# Mutations in an antibody Fv directed at a Pseudomonadota monooxygenase

The starting design is an antibody Fv modelled against a largely helical surface of a monooxygenase from Pseudomonadota. Every structure and binding outcome described here is computed rather than measured.

Target sequence: MHIVQINYRRPDMPKAEWEARYTDERARQFLDVPGLLWKIWLDGEEERLAGGIYLFADRASAEAYAGGPIVARMQANPDFAEVSVRVFAVRRRMSEITRAPIDFDRLAAE

Starting design: VH: QVQLVQSGAEVKKPGSSVKVSCKASGGTFKIYQFSWVRQAPGQGLEYLGWIFNVNLFTKYNEKFKGRVTITADKSTSTAYMELSSLRSEDTAVYYCARGNNWNFVYDGGEIYWGQGTMVTVSS VL: DVVMTQSPLSLPVTLGQPASISCRSSQSLVDFFDYTNLYWFQQRPGQSPRRLIYKVSDRDSGVPDRFSGSGSGTDFTLKISRVEAEDVGVYYCMQGLLSPHTFGQGTKLEIK

Modelled complex:
Amino acid sequence: MHIVQINYRRPDMPKAEWEARYTDERARQFLDVPGLLWKIWLDGEEERLAGGIYLFADRASAEAYAGGPIVARMQANPDFAEVSVRVFAVRRRMSEITRAPIDFDRLAAE
Amino acid sequence: QVQLVQSGAEVKKPGSSVKVSCKASGGTFKIYQFSWVRQAPGQGLEYLGWIFNVNLFTKYNEKFKGRVTITADKSTSTAYMELSSLRSEDTAVYYCARGNNWNFVYDGGEIYWGQGTMVTVSS
Amino acid sequence: DVVMTQSPLSLPVTLGQPASISCRSSQSLVDFFDYTNLYWFQQRPGQSPRRLIYKVSDRDSGVPDRFSGSGSGTDFTLKISRVEAEDVGVYYCMQGLLSPHTFGQGTKLEIK
């Protein structure tokens, strides 16, 4: 299992205007991302930082997303500044000890 | 340069299954989706689902839940769509398609279509 | 499912005259990144479908500039400025925002 971590700086605009883009319909689009198991959506609150933590079933899915068209759309939009994209392998045992919300046995059962 | 060649027409009885193949040639079998779309005679296009060729993950149109199975064989660069429990309303031309990336509709990259496979379900 | 509604379903047109096809979606097709997931396909008689337009208005490579797309939110239009004999076929709008991807009913363009 692999994590893609994405952070960016949102534009200097009224907070309510930016928050309007967070809709249920737009979140559902991520249900079609191959190999994505879940996404945690991040809010920098008082800071103009935002991002996501994405859990993928394997490295191939994580790398395909990180270099894929959705990330390309983000990088091409000037409202998403200073985009950072990083891919990590998940350390299973340490993550289990600290009760990460990750079903490490899911792929073995499928 | 990429070509998608589908298997030949099939005539099936109600209750049986059909498996349509889609062989890719002329490109690299790297990161992309094979999508399946059908068209009943005189009717519009209907999306069935897709397979991600890297790890074989699939997504299906819930309308066909339990009846459609999409698979791929990396060694032969071939995708398959199997439809079970066939009914007369499954009579259609079945197309495979792919883009140059993991989604054939997301960007302006080229889209490749198979020639279509006629499946006729009759009693 | 997102419903895509086209009009007209039948479009007889005189050669050299303009044609216009409307498409309406049951919800906005704009994603989190301001990308509008609206596409137009052409299917000539006896052929496989071909994408003409992505992102509402961007023509695919090799598509003549007499084809133009426009619209926003839920209302979209495909225009052909001067219809040619090779334009005969069925035209589909499609949404690519949510699974399953869905097509309009199709607009059959014919020469009068």

Residues are numbered sequentially along each chain. Heavy-chain CDR-H2 covers target Pro34 and Ala64, while CDR-H3 lies against target Pro69. Light-chain Phe32 and Phe33 sit among hydrophobic target residues around Phe80, and neighbouring aspartates pair with target Arg21 and Arg73. This design is the first lead, and mutations are carried forward only where stated.

## Variant 1

Mutating heavy-chain asparagine 55 to arginine and tryptophan 102 to valine is predicted to leave binding about the same. Arg55 gives up hydrogen bonds to target Asp58 and Ser61, and Val102 keeps target Pro34 but no longer reaches Pro69 or Ile70. New packing elsewhere, including heavy-chain Phe52 against target Ser61, may compensate.

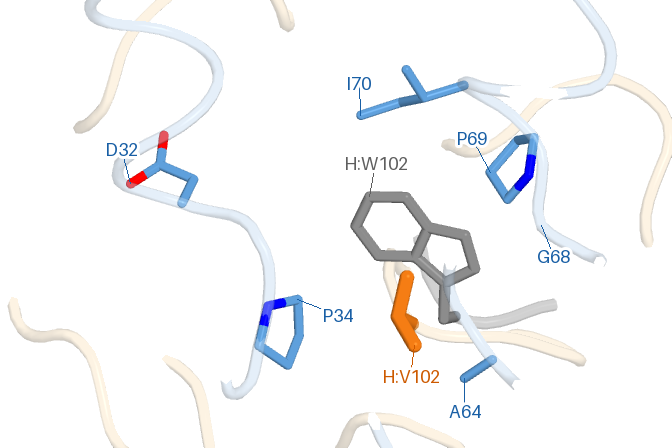
Heavy-chain tryptophan 102 (gray) to valine (orange), with target residues including Pro34, Pro69 and Ile70 in blue. The close-ups each come from a single predicted structure, whose polar contacts are dashed; the text follows the consensus of the predictions, so the two can differ.

## Variant 2

Light-chain valine 30 to aspartate, with aspartate 34 to glutamine, is predicted to weaken binding. In CDR-L1, position 30 retains its backbone hydrogen bond to target Arg26, whereas position 34 trades a salt bridge with target Arg21 for a hydrogen bond and loses target Asn77. The missing charge pair is a plausible cause.

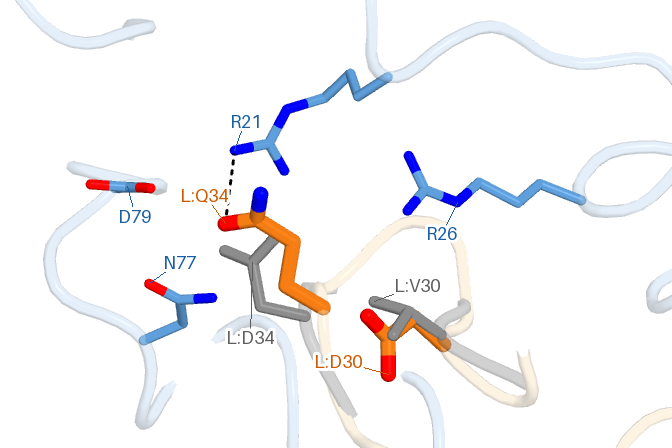
Light-chain valine 30 to aspartate and aspartate 34 to glutamine, near target Arg21, Arg26 and Asn77.

## Variant 3

Changing heavy-chain lysine 59 to glutamate and tyrosine 106 to arginine is predicted to weaken binding greatly. No reliable pose emerges. In the current lead, Lys59 pairs with target Asp32 and Tyr106 lies against target Arg73, so both replacements may bring like charges together.

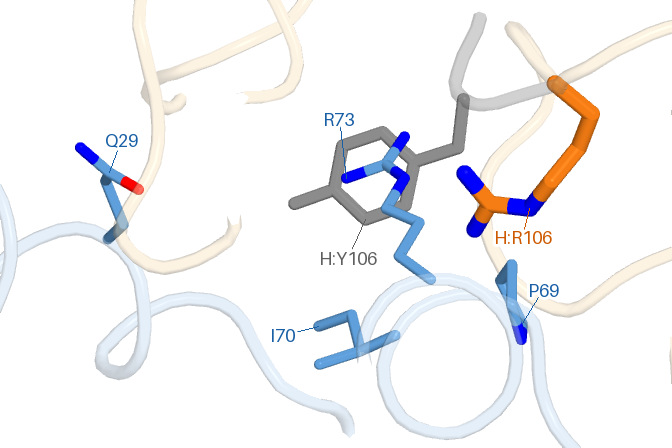
Heavy-chain tyrosine 106 to arginine, with target Pro69 and Arg73.

## Variant 4

Heavy-chain glutamine 33 to alanine and tyrosine 106 to aspartate, with light-chain leucine 98 to proline, are predicted to strengthen binding. All three are carried forward.

In CDR-H3, Asp106 stays against target Pro69 and replaces the tyrosine's packing against target Arg73 with a salt bridge. Ala33 sheds a marginal contact with target Pro34, Pro98 leaves target Arg28, and heavy-chain Lys59 loses its salt bridge. Negative charge near Arg73 may outweigh these losses, although no mutation is tested alone.

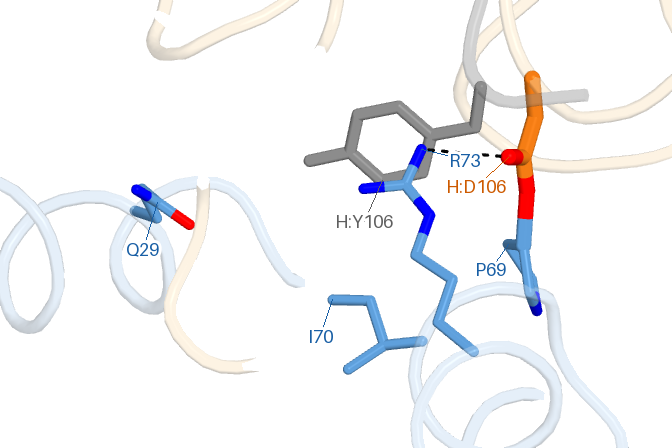
Heavy-chain tyrosine 106 to aspartate, with target Pro69 and Arg73.

## Variant 5

With heavy-chain phenylalanine 52 to serine and light-chain asparagine 37 to glutamine, predicted binding weakens sharply. Ser52 still meets target Pro34 but not Ala64, and Gln37 only grazes target Arg73, to which the asparagine hydrogen-bonds. A small polar side chain probably covers the nonpolar Pro34 and Ala64 patch poorly, though either mutation could contribute.

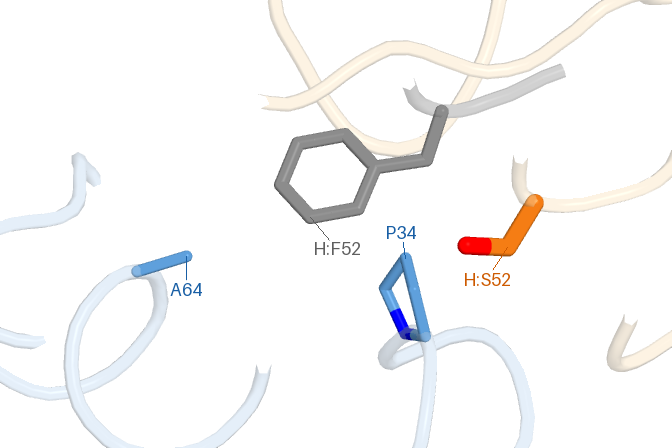
Heavy-chain phenylalanine 52 to serine, beside target Pro34 and Ala64.

## Variant 6

Light-chain valine 30 to leucine and phenylalanine 33 to methionine make little difference to predicted binding. The backbone hydrogen bond at position 30 shifts from target Arg26 to Gln29. Met33 loses target Phe30 but preserves packing with Ile70, Arg73, Met74 and Phe80, suggesting that a flexible hydrophobic side chain can substitute for the ring.

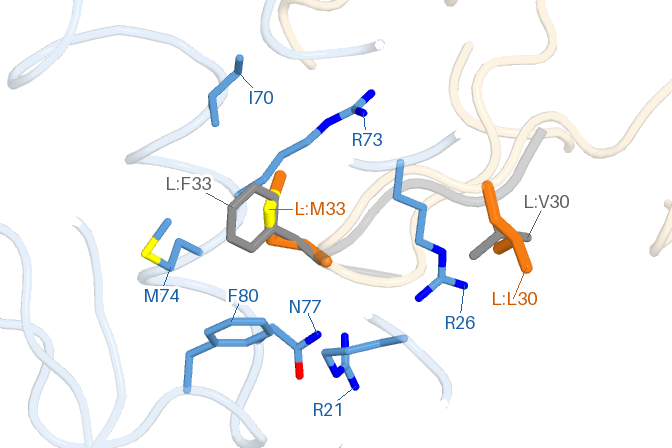
Light-chain valine 30 to leucine and phenylalanine 33 to methionine, with target Arg26, Ile70, Met74 and Phe80.

## Variant 7

Mutating heavy-chain isoleucine 31 to tyrosine and light-chain asparagine 37 to aspartate is predicted to strengthen binding, and this variant becomes the current lead. In CDR-H1, Tyr31 rests on target Ala64, whereas Ile31 has no stable contact in the preceding lead. Asp37 converts a hydrogen bond with target Arg73 into a salt bridge. Longer reach and complementary charge may both help.

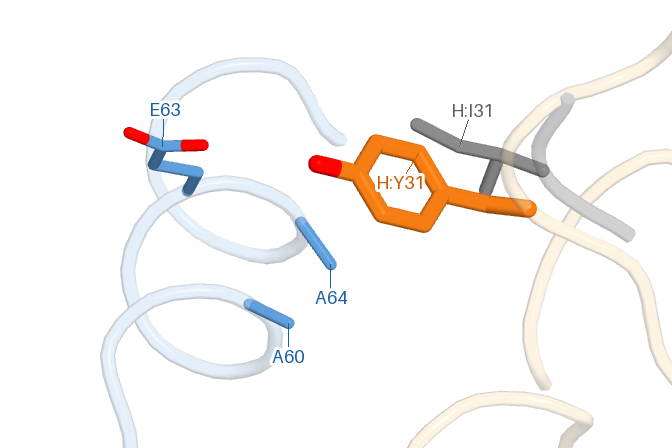
Heavy-chain isoleucine 31 to tyrosine, near target Ala60, Glu63 and Ala64.

## Variant 8

Heavy-chain valine 54 to lysine, with light-chain phenylalanine 32 to glutamine, is predicted to weaken binding severely. The complex cannot be modelled with confidence. In the current lead, Val54 touches target Ala60 and Ser61, and Phe32 nestles against target Tyr22, Trp41 and Phe80. Polar replacements presumably suit these sites poorly.

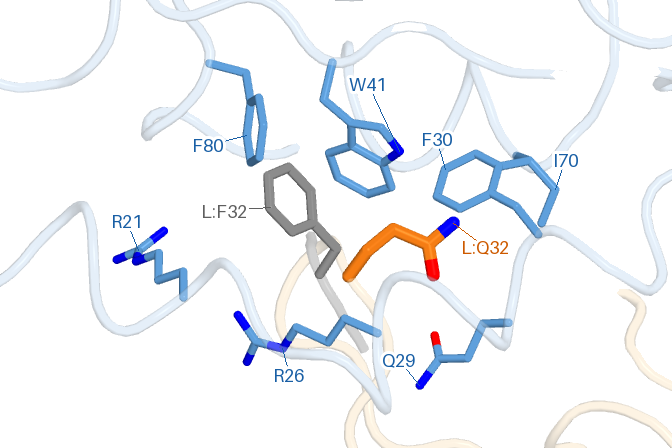
Light-chain phenylalanine 32 to glutamine, with target Arg21, Trp41 and Phe80.

## Variant 9

Changing heavy-chain tyrosine 31 to phenylalanine and light-chain histidine 101 to alanine weakens predicted binding. Phe31 keeps target Ala64 and adds Glu63, while neither residue at position 101 holds a target contact, so the local contacts do not explain the result. An indirect effect is possible, since light-chain Phe32 and Phe33 both change packing partners.

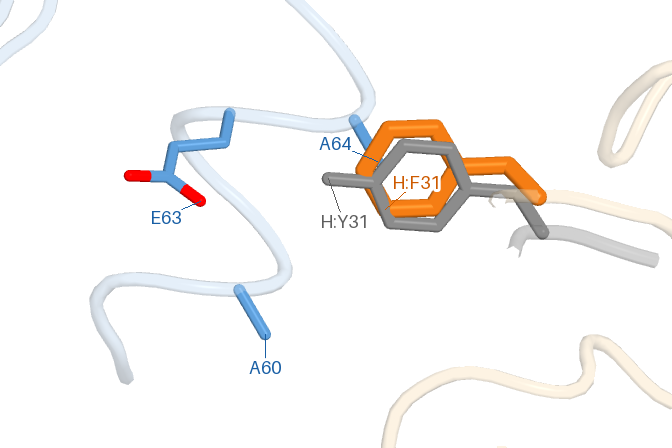
Heavy-chain tyrosine 31 to phenylalanine, near target Glu63 and Ala64.

## Variant 10

Heavy-chain tryptophan 50 to arginine, with light-chain aspartate 37 to tryptophan and proline 98 to asparagine, leaves predicted binding essentially unchanged. Arg50 and Asn98 exchange packing for hydrogen bonds to the target backbone at Asp32 and Glu25, respectively. Trp37 lies against target Gln29 and Arg73. That arginine loses its light-chain salt bridges but gains one with heavy-chain Asp106, which may offset the loss.

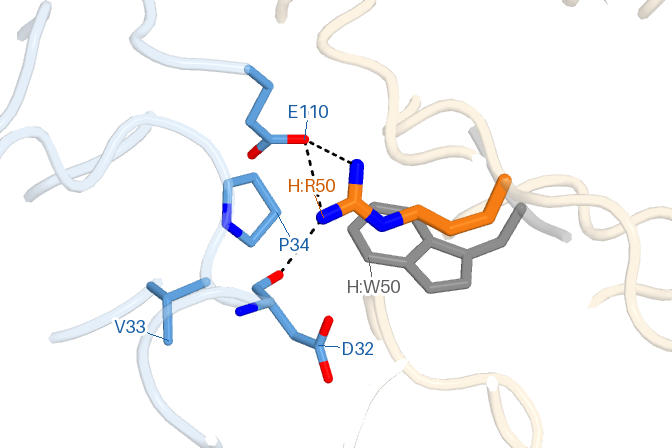
Heavy-chain tryptophan 50 to arginine, beside target Asp32 and Pro34.

## Variant 11

Heavy-chain phenylalanine 52 to valine, combined with light-chain aspartate 34 to asparagine and tyrosine 39 to aspartate, is predicted to weaken binding. Val52 falls short of target Ala64, and Asp39 loses a faint contact with target Arg73. Asn34 hydrogen-bonds to target Arg26 instead of engaging Arg21 and Asn77. The losses at positions 34 and 52 echo variants 2 and 5 and are the likelier causes.

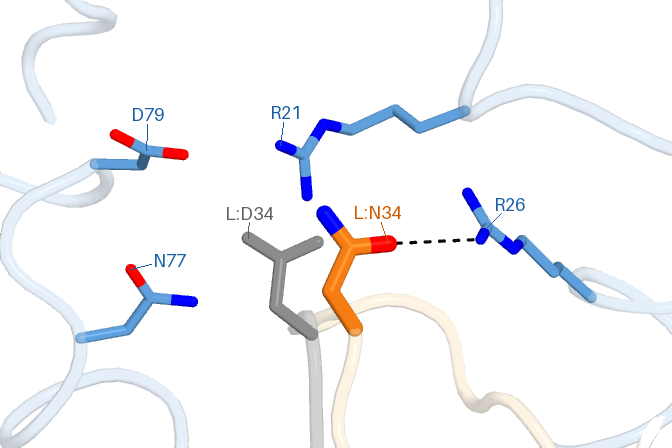
Light-chain aspartate 34 to asparagine, with target Arg21, Arg26 and Asn77.

## Variant 12

Light-chain leucine 97 to phenylalanine and proline 98 to leucine are predicted to strengthen binding, and both enter the current lead. Where Leu97 meets only target Gln29, Phe97 also covers Glu25 and Arg26 and forms a backbone hydrogen bond to Gln29. Leu98, the starting residue, gives up target Asp32 but reaches Glu25 and Arg28. The larger side chains appear to fit CDR-L3 more fully against this target helix.

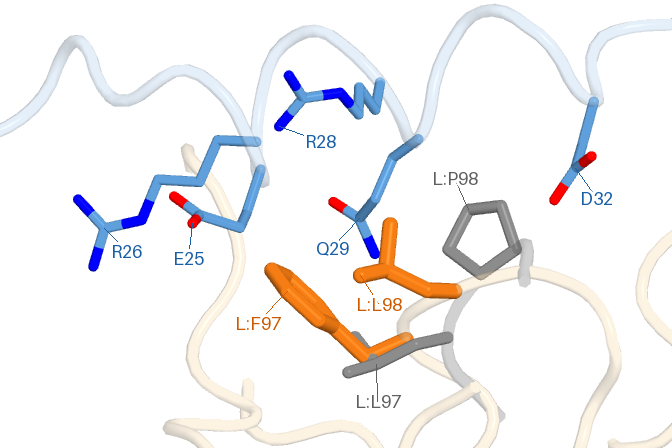
Light-chain leucine 97 to phenylalanine and proline 98 to leucine, with target Glu25, Arg26, Arg28 and Gln29.

## Variant 13

Heavy-chain tyrosine 31 to isoleucine, with light-chain aspartate 34 to glycine and phenylalanine 97 to leucine, gives much weaker predicted binding. Ile31 still touches target Ala64. Gly34, however, has no side chain to pair with target Arg21, and Leu97 retains only packing with target Gln29. The light-chain losses probably dominate.

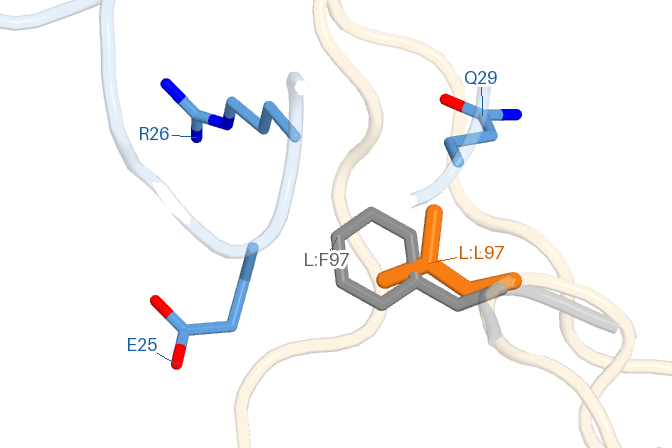
Light-chain phenylalanine 97 to leucine, beside target Glu25, Arg26 and Gln29.

## Variant 14

Mutating heavy-chain phenylalanine 57 to tyrosine and asparagine 103 to leucine is predicted to have little effect on binding. Tyr57 keeps its ring on target Pro34 and Gly35 and swaps contact with target Ala57 for a hydrogen bond to Asp58, apparently an even trade. Position 103 loses only a glancing contact with target Pro69.

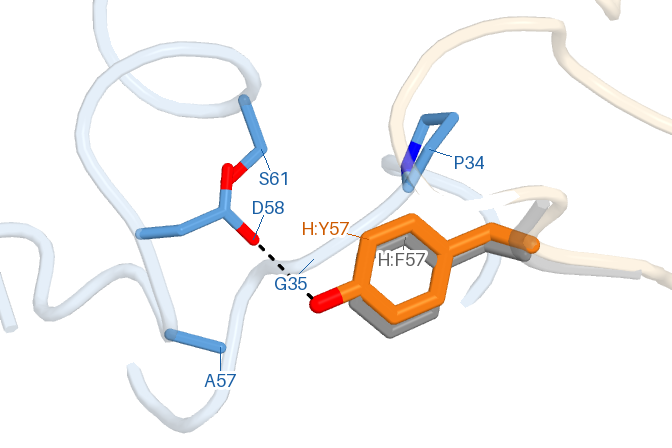
Heavy-chain phenylalanine 57 to tyrosine, near target Pro34, Gly35 and Asp58.

## Variant 15

Heavy-chain phenylalanine 52 to leucine and phenylalanine 57 to alanine, with light-chain phenylalanine 32 to glutamine, are predicted to weaken binding greatly. Both heavy-chain positions retain only target Pro34. Gln32 hydrogen-bonds to target Tyr22 but loses Arg26, Trp41 and Phe80, and neighbouring light-chain Phe33 also sheds packing. The new polar contacts seem unable to replace the aromatic rings.

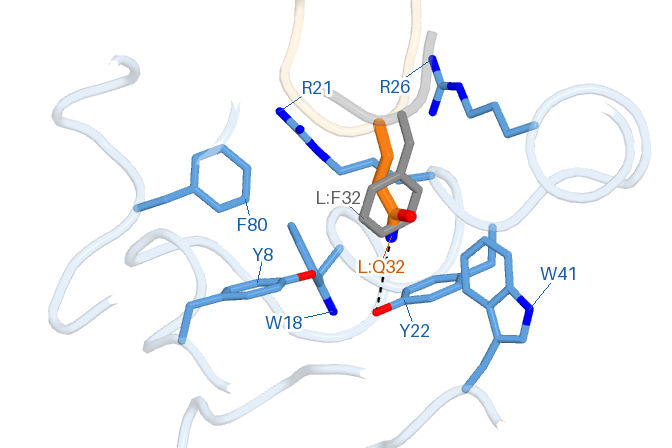
Light-chain phenylalanine 32 to glutamine, with target Tyr22, Trp41 and Phe80.

## The final design and what the target favors

Variant 12 is the best overall, with a confidently modelled interface and far stronger predicted binding than the start. It differs from the start by heavy-chain Tyr31, Ala33 and Asp106 and light-chain Asp37 and Phe97.

Final design: VH: QVQLVQSGAEVKKPGSSVKVSCKASGGTFKYYAFSWVRQAPGQGLEYLGWIFNVNLFTKYNEKFKGRVTITADKSTSTAYMELSSLRSEDTAVYYCARGNNWNFVDDGGEIYWGQGTMVTVSS VL: DVVMTQSPLSLPVTLGQPASISCRSSQSLVDFFDYTDLYWFQQRPGQSPRRLIYKVSDRDSGVPDRFSGSGSGTDFTLKISRVEAEDVGVYYCMQGFLSPHTFGQGTKLEIK

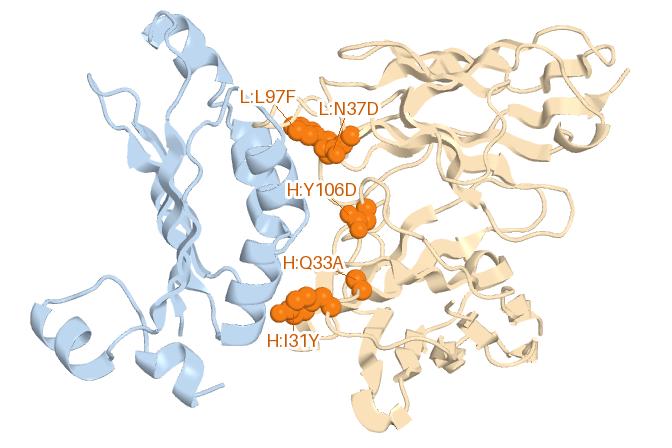
The final complex, with the target pale blue, the binder pale orange and side chains that differ from the start as orange spheres.

Because the mutations come in groups, preferences at single positions are inferences. The predictions favor large hydrophobic side chains in three places: light-chain Phe32 and Phe33 around target Phe80, heavy-chain Phe52 and Tyr31 over the target's Pro34 and Ala64 patch, and light-chain Phe97 and Leu98 along target Glu25 to Gln29. Methionine appears tolerated at light-chain 33, as does tyrosine at heavy-chain 57.

They also favor acidic partners for the target's arginines: light-chain Asp34 for Arg21, and light-chain Asp31 and Asp37 for Arg73. The partners of Arg73 can vary, and in the final model the heavy-chain salt bridge comes from Asp107 rather than Asp106.

The predictions argue against removing the ring at heavy-chain 52 or light-chain 32, neutralizing light-chain 34, and placing like charges opposite target Asp32 or Arg73.